# A nanobody against the strand face of a MaoC-like protein

A tyrosine flanked by arginines and glutamates marks this site on a bacterial MaoC-like domain-containing protein. The binder is a nanobody, and each step makes one or two replacements in the working design, the best one so far. All structures and binding effects described here are predicted by computer, not measured in a laboratory.

Target sequence: MIQAEDRKFVSLRIGEIASFERTIRADDVRAFADLSGDYSPLHMDDDYARSTQFGDRLVHGMFLGSLVSRLVGMHMPGKHALLMKESLEFKKPVRIGDTVRIEGEIMIASPSTHIIELDIRLYAENMLVATGRVHVQVRDE

Starting nanobody: QVQLQESGGGLVQAGGSLRLSCAASGSVSSLSRMGWYRQAPGKQREFVAISKPGIIAYAGSVKGRFTISRDNAKNTVYLQMNSLEPEDTAVYYCNVEDKDQEYWGQGTQVTVSA

Predicted complex (target, then binder):
Amino acid sequence: MIQAEDRKFVSLRIGEIASFERTIRADDVRAFADLSGDYSPLHMDDDYARSTQFGDRLVHGMFLGSLVSRLVGMHMPGKHALLMKESLEFKKPVRIGDTVRIEGEIMIASPSTHIIELDIRLYAENMLVATGRVHVQVRDE
Amino acid sequence: QVQLQESGGGLVQAGGSLRLSCAASGSVSSLSRMGWYRQAPGKQREFVAISKPGIIAYAGSVKGRFTISRDNAKNTVYLQMNSLEPEDTAVYYCNVEDKDQEYWGQGTQVTVSA
């Protein structure tokens, strides 16, 4: 059983980075489609995707967005997190078989609200493939 | 295009020190992000330290023991590792990100014996 980090607001520091990696498997893309209902042929149909400029199926952008939820809820700050806002910009496509590395860096920490803002960077195939920002309230109790 | 040459790894007793160096060949801007990651057997690669303009950051497990520094004139990043513990045993990778492109070194083994 995986345990979420137990970070309190007072322990969090501007500049702190959390990260993890995930290799994207075909089963992951299928599971996300099943969960979300997003069976778009760009993600799910080999023949269609092969005919596009991308040449193969692409991983859902929002599946990558779900990995940011893991960063916040499990790694930094972990169990006390309430994700309030997530914005993402997708810069390059991600394919089945790619290993995605997700990093979050604390840029702002507000003592009056206990909200932190993390800069989000996703890498695959040695390229920055997505960037973003999240706002997370760190609950005290 | 950019190649990274790591040095300084090896075997050391617990409590000892090592200094890793990574020289980048080619054109790397002063705005680039340089850092270190490590991978222990059976574990995912994890962040160790990073240096970029205005920011130096460390993994919690190494803060206070490791120091990253950077010589922009030589395109070189260093990792001074003090008070080494067996848990620090890993392959240490140099990492550079410049203009949305990421580069990795081949890795250097650090082994800390009890």

Numbering is sequential along each chain, with no antibody scheme. At the start, binder R33 and K52 pair with target E103 and E105, respectively. CDR3 lies along target Y123, N126 and L128, while CDR2 and the framework cover the target strand from G15 to E21.

## The charged contacts of the three loops

Step 1 makes the replacement E102W in CDR3, and computed binding goes down sharply. The glutamate forms a salt bridge with target R101, rests against target Y123 and N126, and pairs its backbone with that of N126. The tryptophan variant has no reliable placement, possibly because the large ring does not fit there.

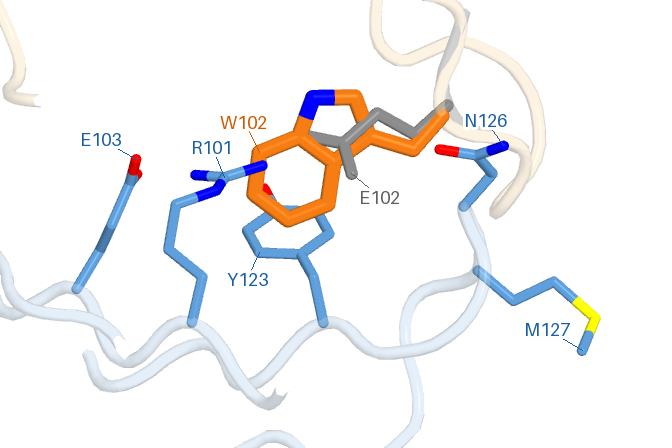
Binder E102W is overlaid on the earlier pose near target R101, Y123 and N126, with the old side chain gray, the new one orange and target residues blue. Only one of the repeated predictions is pictured each time, with dashes for its possible hydrogen bonds; some don't hold up in repeat predictions, and the text doesn't count them.

With R33S in CDR1, step 2 is expected to give a much weaker binder. The arginine makes a salt bridge with target E103 and a hydrogen bond to target Y123, despite lying near the positive target R101 and R121. Serine is probably too short to reach these partners, and no convincing complex emerges.

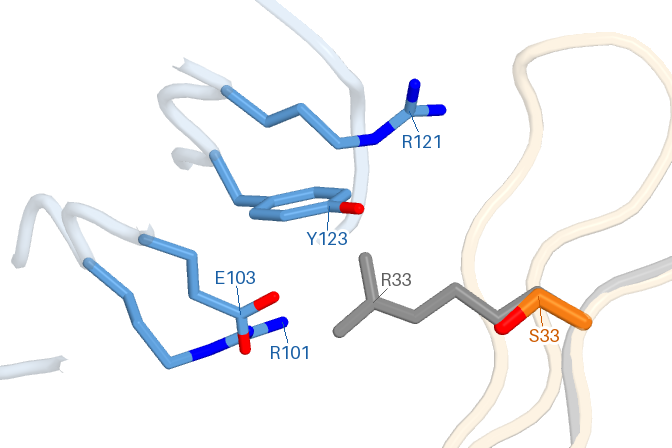
Binder R33S is overlaid on the earlier pose among target R101, E103, R121 and Y123.

Step 3 tries K52L in CDR2, and computed binding drops steeply. Leucine cannot reproduce the lysine's salt bridge with target E105, which may be why the variant's position on the target becomes uncertain.

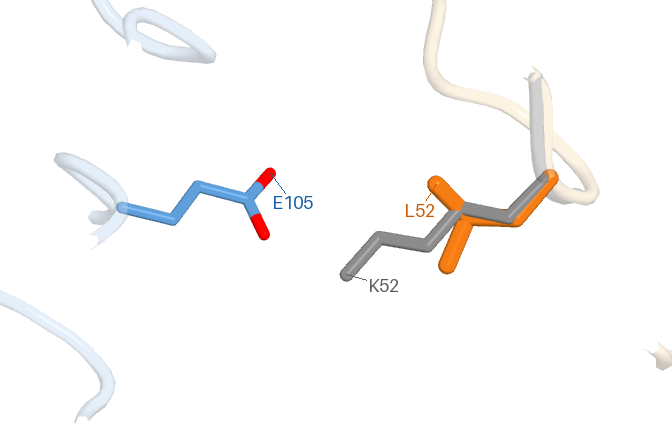
Binder K52L is overlaid on the earlier pose beside target E105.

Step 4 combines D98N and E102S in CDR3, and computed binding goes up greatly. Binder position 98 has no lasting target contact before or after. S102 keeps the glutamate's packing and backbone pairing, but meets target R101 through a hydrogen bond in place of a salt bridge.

Elsewhere, binder R33 gains a salt bridge to target E105, and binder Q44 and F47 add packing against target F20 and E16, respectively. The hydrogen bonds from binder R33 to target Y123 and from binder Y37 to target R101 disappear, as does the salt bridge from binder E97 to target R121. A less acidic loop may seat better on this surface of mixed charge, though neither replacement can be credited alone. Both enter the working design.

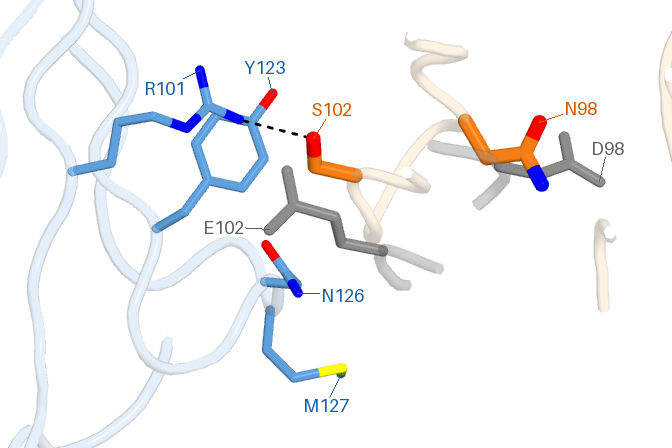
Binder E102S and D98N appear with target R101, Y123, N126 and M127.

## CDR2 at the target's first strand, CDR3 at its tyrosine

A57V, in step 5, sends computed binding far down. The CDR2 alanine sits against target G15, where the absence of a side chain allows a close approach. Branched valine may obstruct that approach, although its own contacts cannot be assigned with confidence.

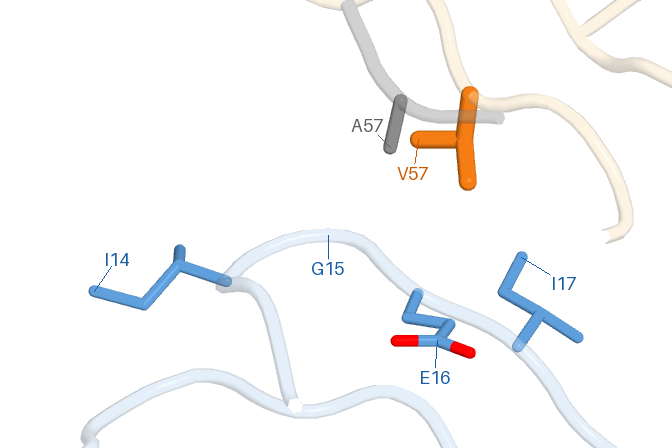
Binder A57V is shown with target I14, G15, E16 and I17.

Step 6 pairs Y58F with E97D, and computed binding is essentially unchanged. Either ring at binder position 58 only grazes target E16. Like the glutamate, D97 forms a salt bridge with target R101 and a hydrogen bond to target Y123, while staying near the like charge of target E103. Added packing, of D97 on target Y123 and binder R33 on target I17, brings no clear benefit, so neither replacement is kept.

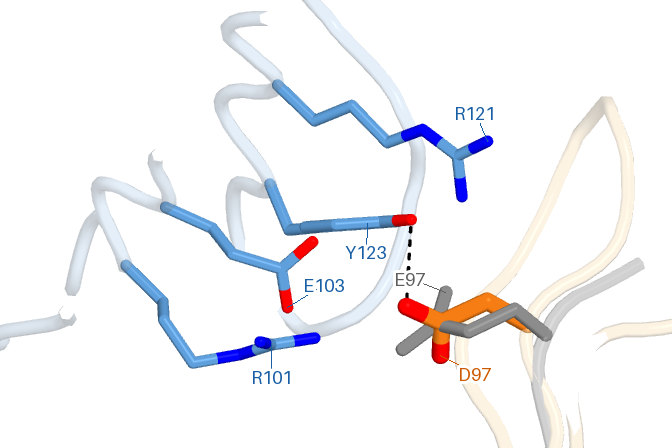
Binder E97D is shown among target R101, E103, R121 and Y123.

At the same positions, step 7 tries Y58E and E97R, and a far weaker binder is expected. No dependable arrangement is found. Reversing the charge at binder position 97 could turn attraction to target R101 into repulsion, and E58 would bring an acid near target E16. Either change could be responsible.

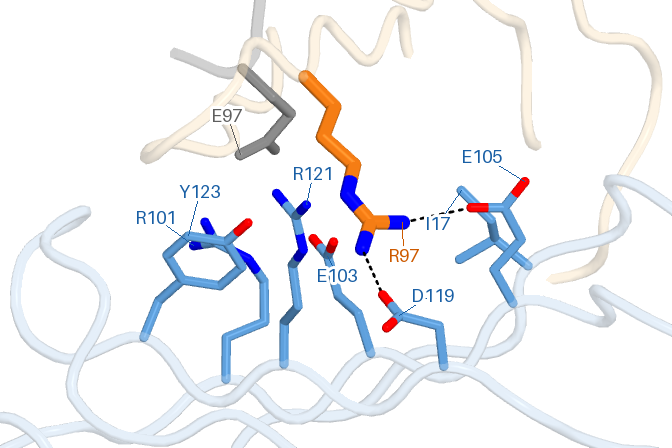
Binder E97R appears with nearby target residues, including R101, E103, R121 and Y123.

Step 8 introduces E97G and Q101P, and computed binding falls heavily. Glycine gives up the side-chain bonds to target R101 and Y123, while proline replaces a glutamine that leans on target M127. Both also alter which backbone shapes are favorable, so a distorted CDR3 may explain why the variant finds no settled position.

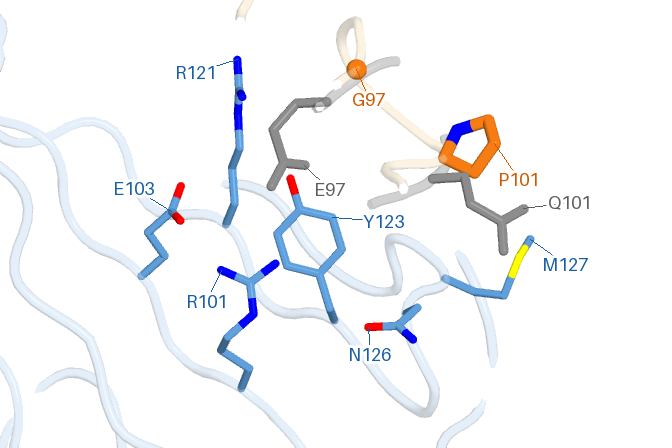
Binder E97G and Q101P are overlaid on the earlier pose near target R101, Y123, N126 and M127.

The design in step 9 carries K99D and S102E and is expected to bind much more weakly. Binder K99 only brushes target L128, and D99 has no stable partner. E102 regains its salt bridge with target R101, and binder E97 regains one with target R121. However, binder R33 loses target E105, and binder Q44 loses its packing on target F20 and its hydrogen bond to the target E21 backbone. This partial reversal of step 4 suggests that extra acid in CDR3 costs contacts elsewhere, though the two replacements cannot be separated.

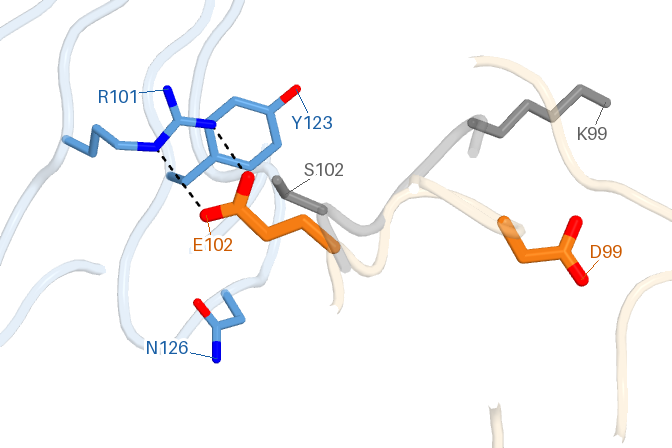
Binder S102E and K99D appear with target R101, Y123 and N126.

## The charged center and its rim

In step 10, R33H and I55M together take computed binding a long way down. Binder R33 now bridges target E103 and E105, whereas binder I55 makes only glancing contact with target I14 and G15. The variant cannot be placed reliably. The shorter, mostly neutral histidine is a plausible cause, but the methionine may contribute.

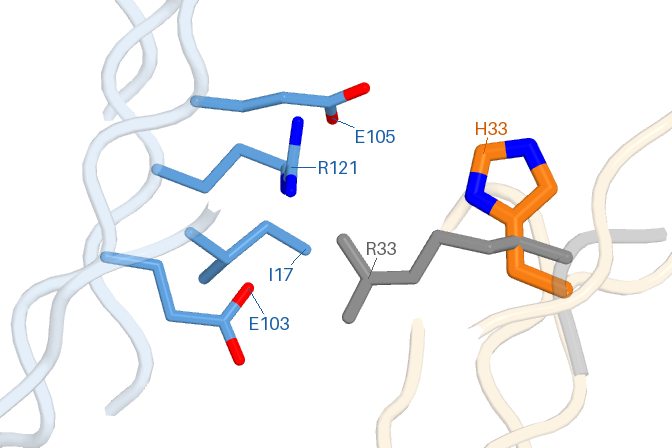
Binder R33H is shown with target I17, E103, E105 and R121.

Step 11 makes E97L alone, and computed binding goes up. Leucine gives up the salt bridge to target R101 and the hydrogen bond to target Y123, and lies against target R121. It also removes a negative charge from beside target E103. That relief, together with nonpolar contact along the arginine side chain, may outweigh the lost bonds.

Binder R33 gains packing on target I17 and E105, and binder I55 settles against target I14. Binder I50 leaves target I17, and CDR3 loses its backbone pairing with target L128 and N126. E97L joins the working design.

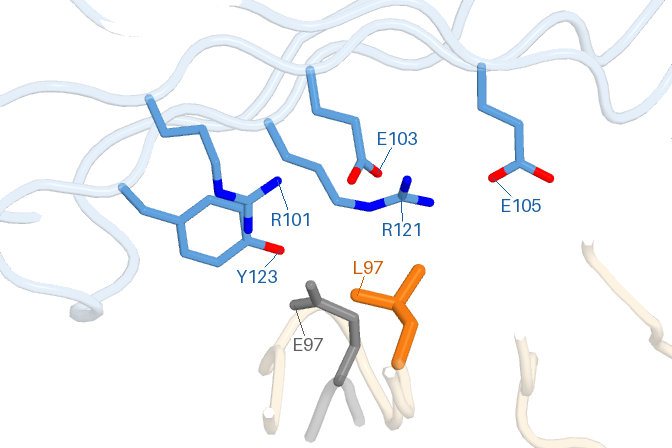
Binder E97L is shown among target R101, E103, E105, R121 and Y123.

Step 12 brings A57Y and Q101S, with a large fall in computed binding and no trustworthy complex. Binder A57 fits against target G15 and E16, while binder Q101 now only skims the target. Crowding by tyrosine would agree with step 5, although an effect of the serine cannot be excluded.

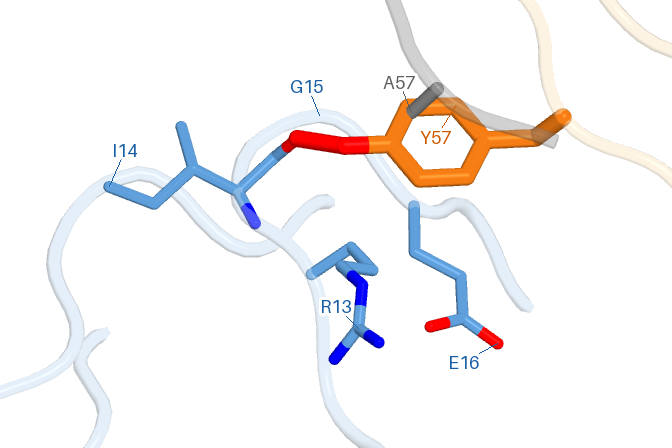
Binder A57Y appears beside target R13, I14, G15 and E16.

L97R, in step 13, is expected to make a much weaker binder. A positive side chain replaces the leucine resting on target R121, and the placement becomes uncertain. Repulsion is a reasonable inference, and unlike in step 7, the arginine is the only change.

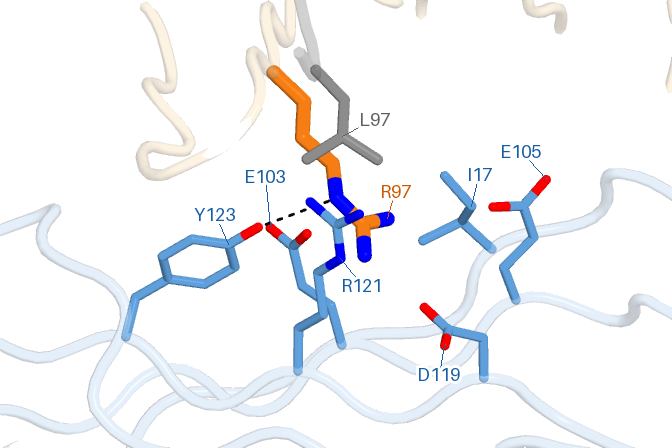
Binder L97R appears with surrounding target residues, including E103, D119, R121 and Y123.

Step 14 tests K52Y, and computed binding goes down markedly. Tyrosine can form hydrogen bonds but cannot replace the lysine's salt bridge to target E105, and no clear binding arrangement results. Taken with step 3, this points to a need for positive charge here.

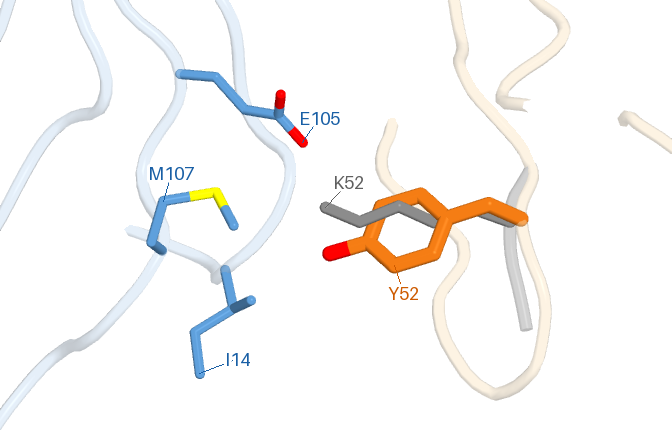
Binder K52Y is overlaid on the earlier pose near target I14, E105 and M107.

With R33Y in step 15, the nanobody is expected to be a far weaker binder. The arginine lies against target I17 and pairs with both target E103 and E105. A ring might supply the packing but not the charge, which could be why this variant also lacks a credible placement.

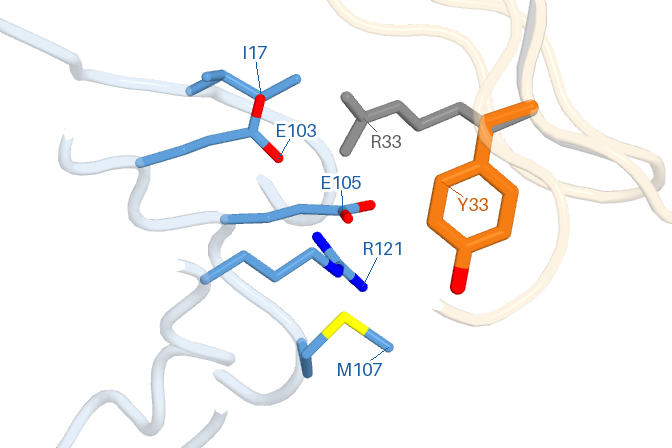
Binder R33Y is overlaid on the earlier pose near target I17, E103, E105 and R121.

Step 16 makes L97Q, and computed binding goes down substantially. Glutamine trades contact with target R121 for packing and a hydrogen bond at target Y123. Binder W104 gains a hydrogen bond to target N126, and binder I50 shifts from target G15 to I17, but binder R33 and I55 lose their packing on target E105 and I14, respectively. Since glutamine is also neutral, leucine's advantage seems to involve its nonpolar surface as well as its lack of charge.

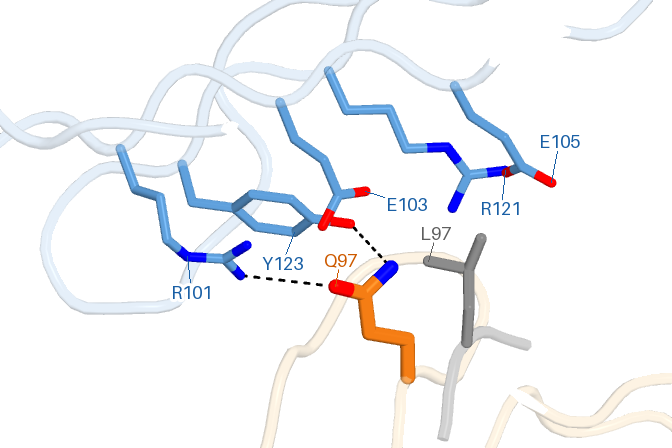
Binder L97Q is shown among target R101, E103, E105, R121 and Y123.

## The whole interface

The best design carries E97L, D98N and E102S. Its interface is predicted with confidence, and it is expected to be a much stronger binder than the starting nanobody.

Final sequence: QVQLQESGGGLVQAGGSLRLSCAASGSVSSLSRMGWYRQAPGKQREFVAISKPGIIAYAGSVKGRFTISRDNAKNTVYLQMNSLEPEDTAVYYCNVLNKDQSYWGQGTQVTVSA

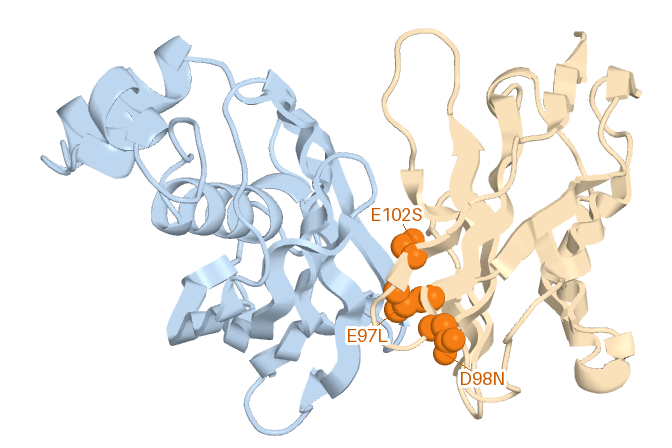
The final complex shows the target in pale blue and the binder in pale orange, with side chains that differ from the start as orange spheres.

The predictions favor long, positive side chains facing target E103 and E105, supplied by binder R33 and K52. In CDR3 they favor nonpolar leucine at position 97 against target R121, and the small, neutral pair N98 and S102, with the serine bonded to target R101. Binder D100 forms a salt bridge with target R121, and framework Y37, Q44, F47 and W104 broaden the interface, though none of these is varied.

The changes to avoid, by the same predictions, are loss of charge at binder positions 33 and 52, side chains larger than alanine at 57, arginine or glutamine at 97, tryptophan at 102, and acids added together at 99 and 102.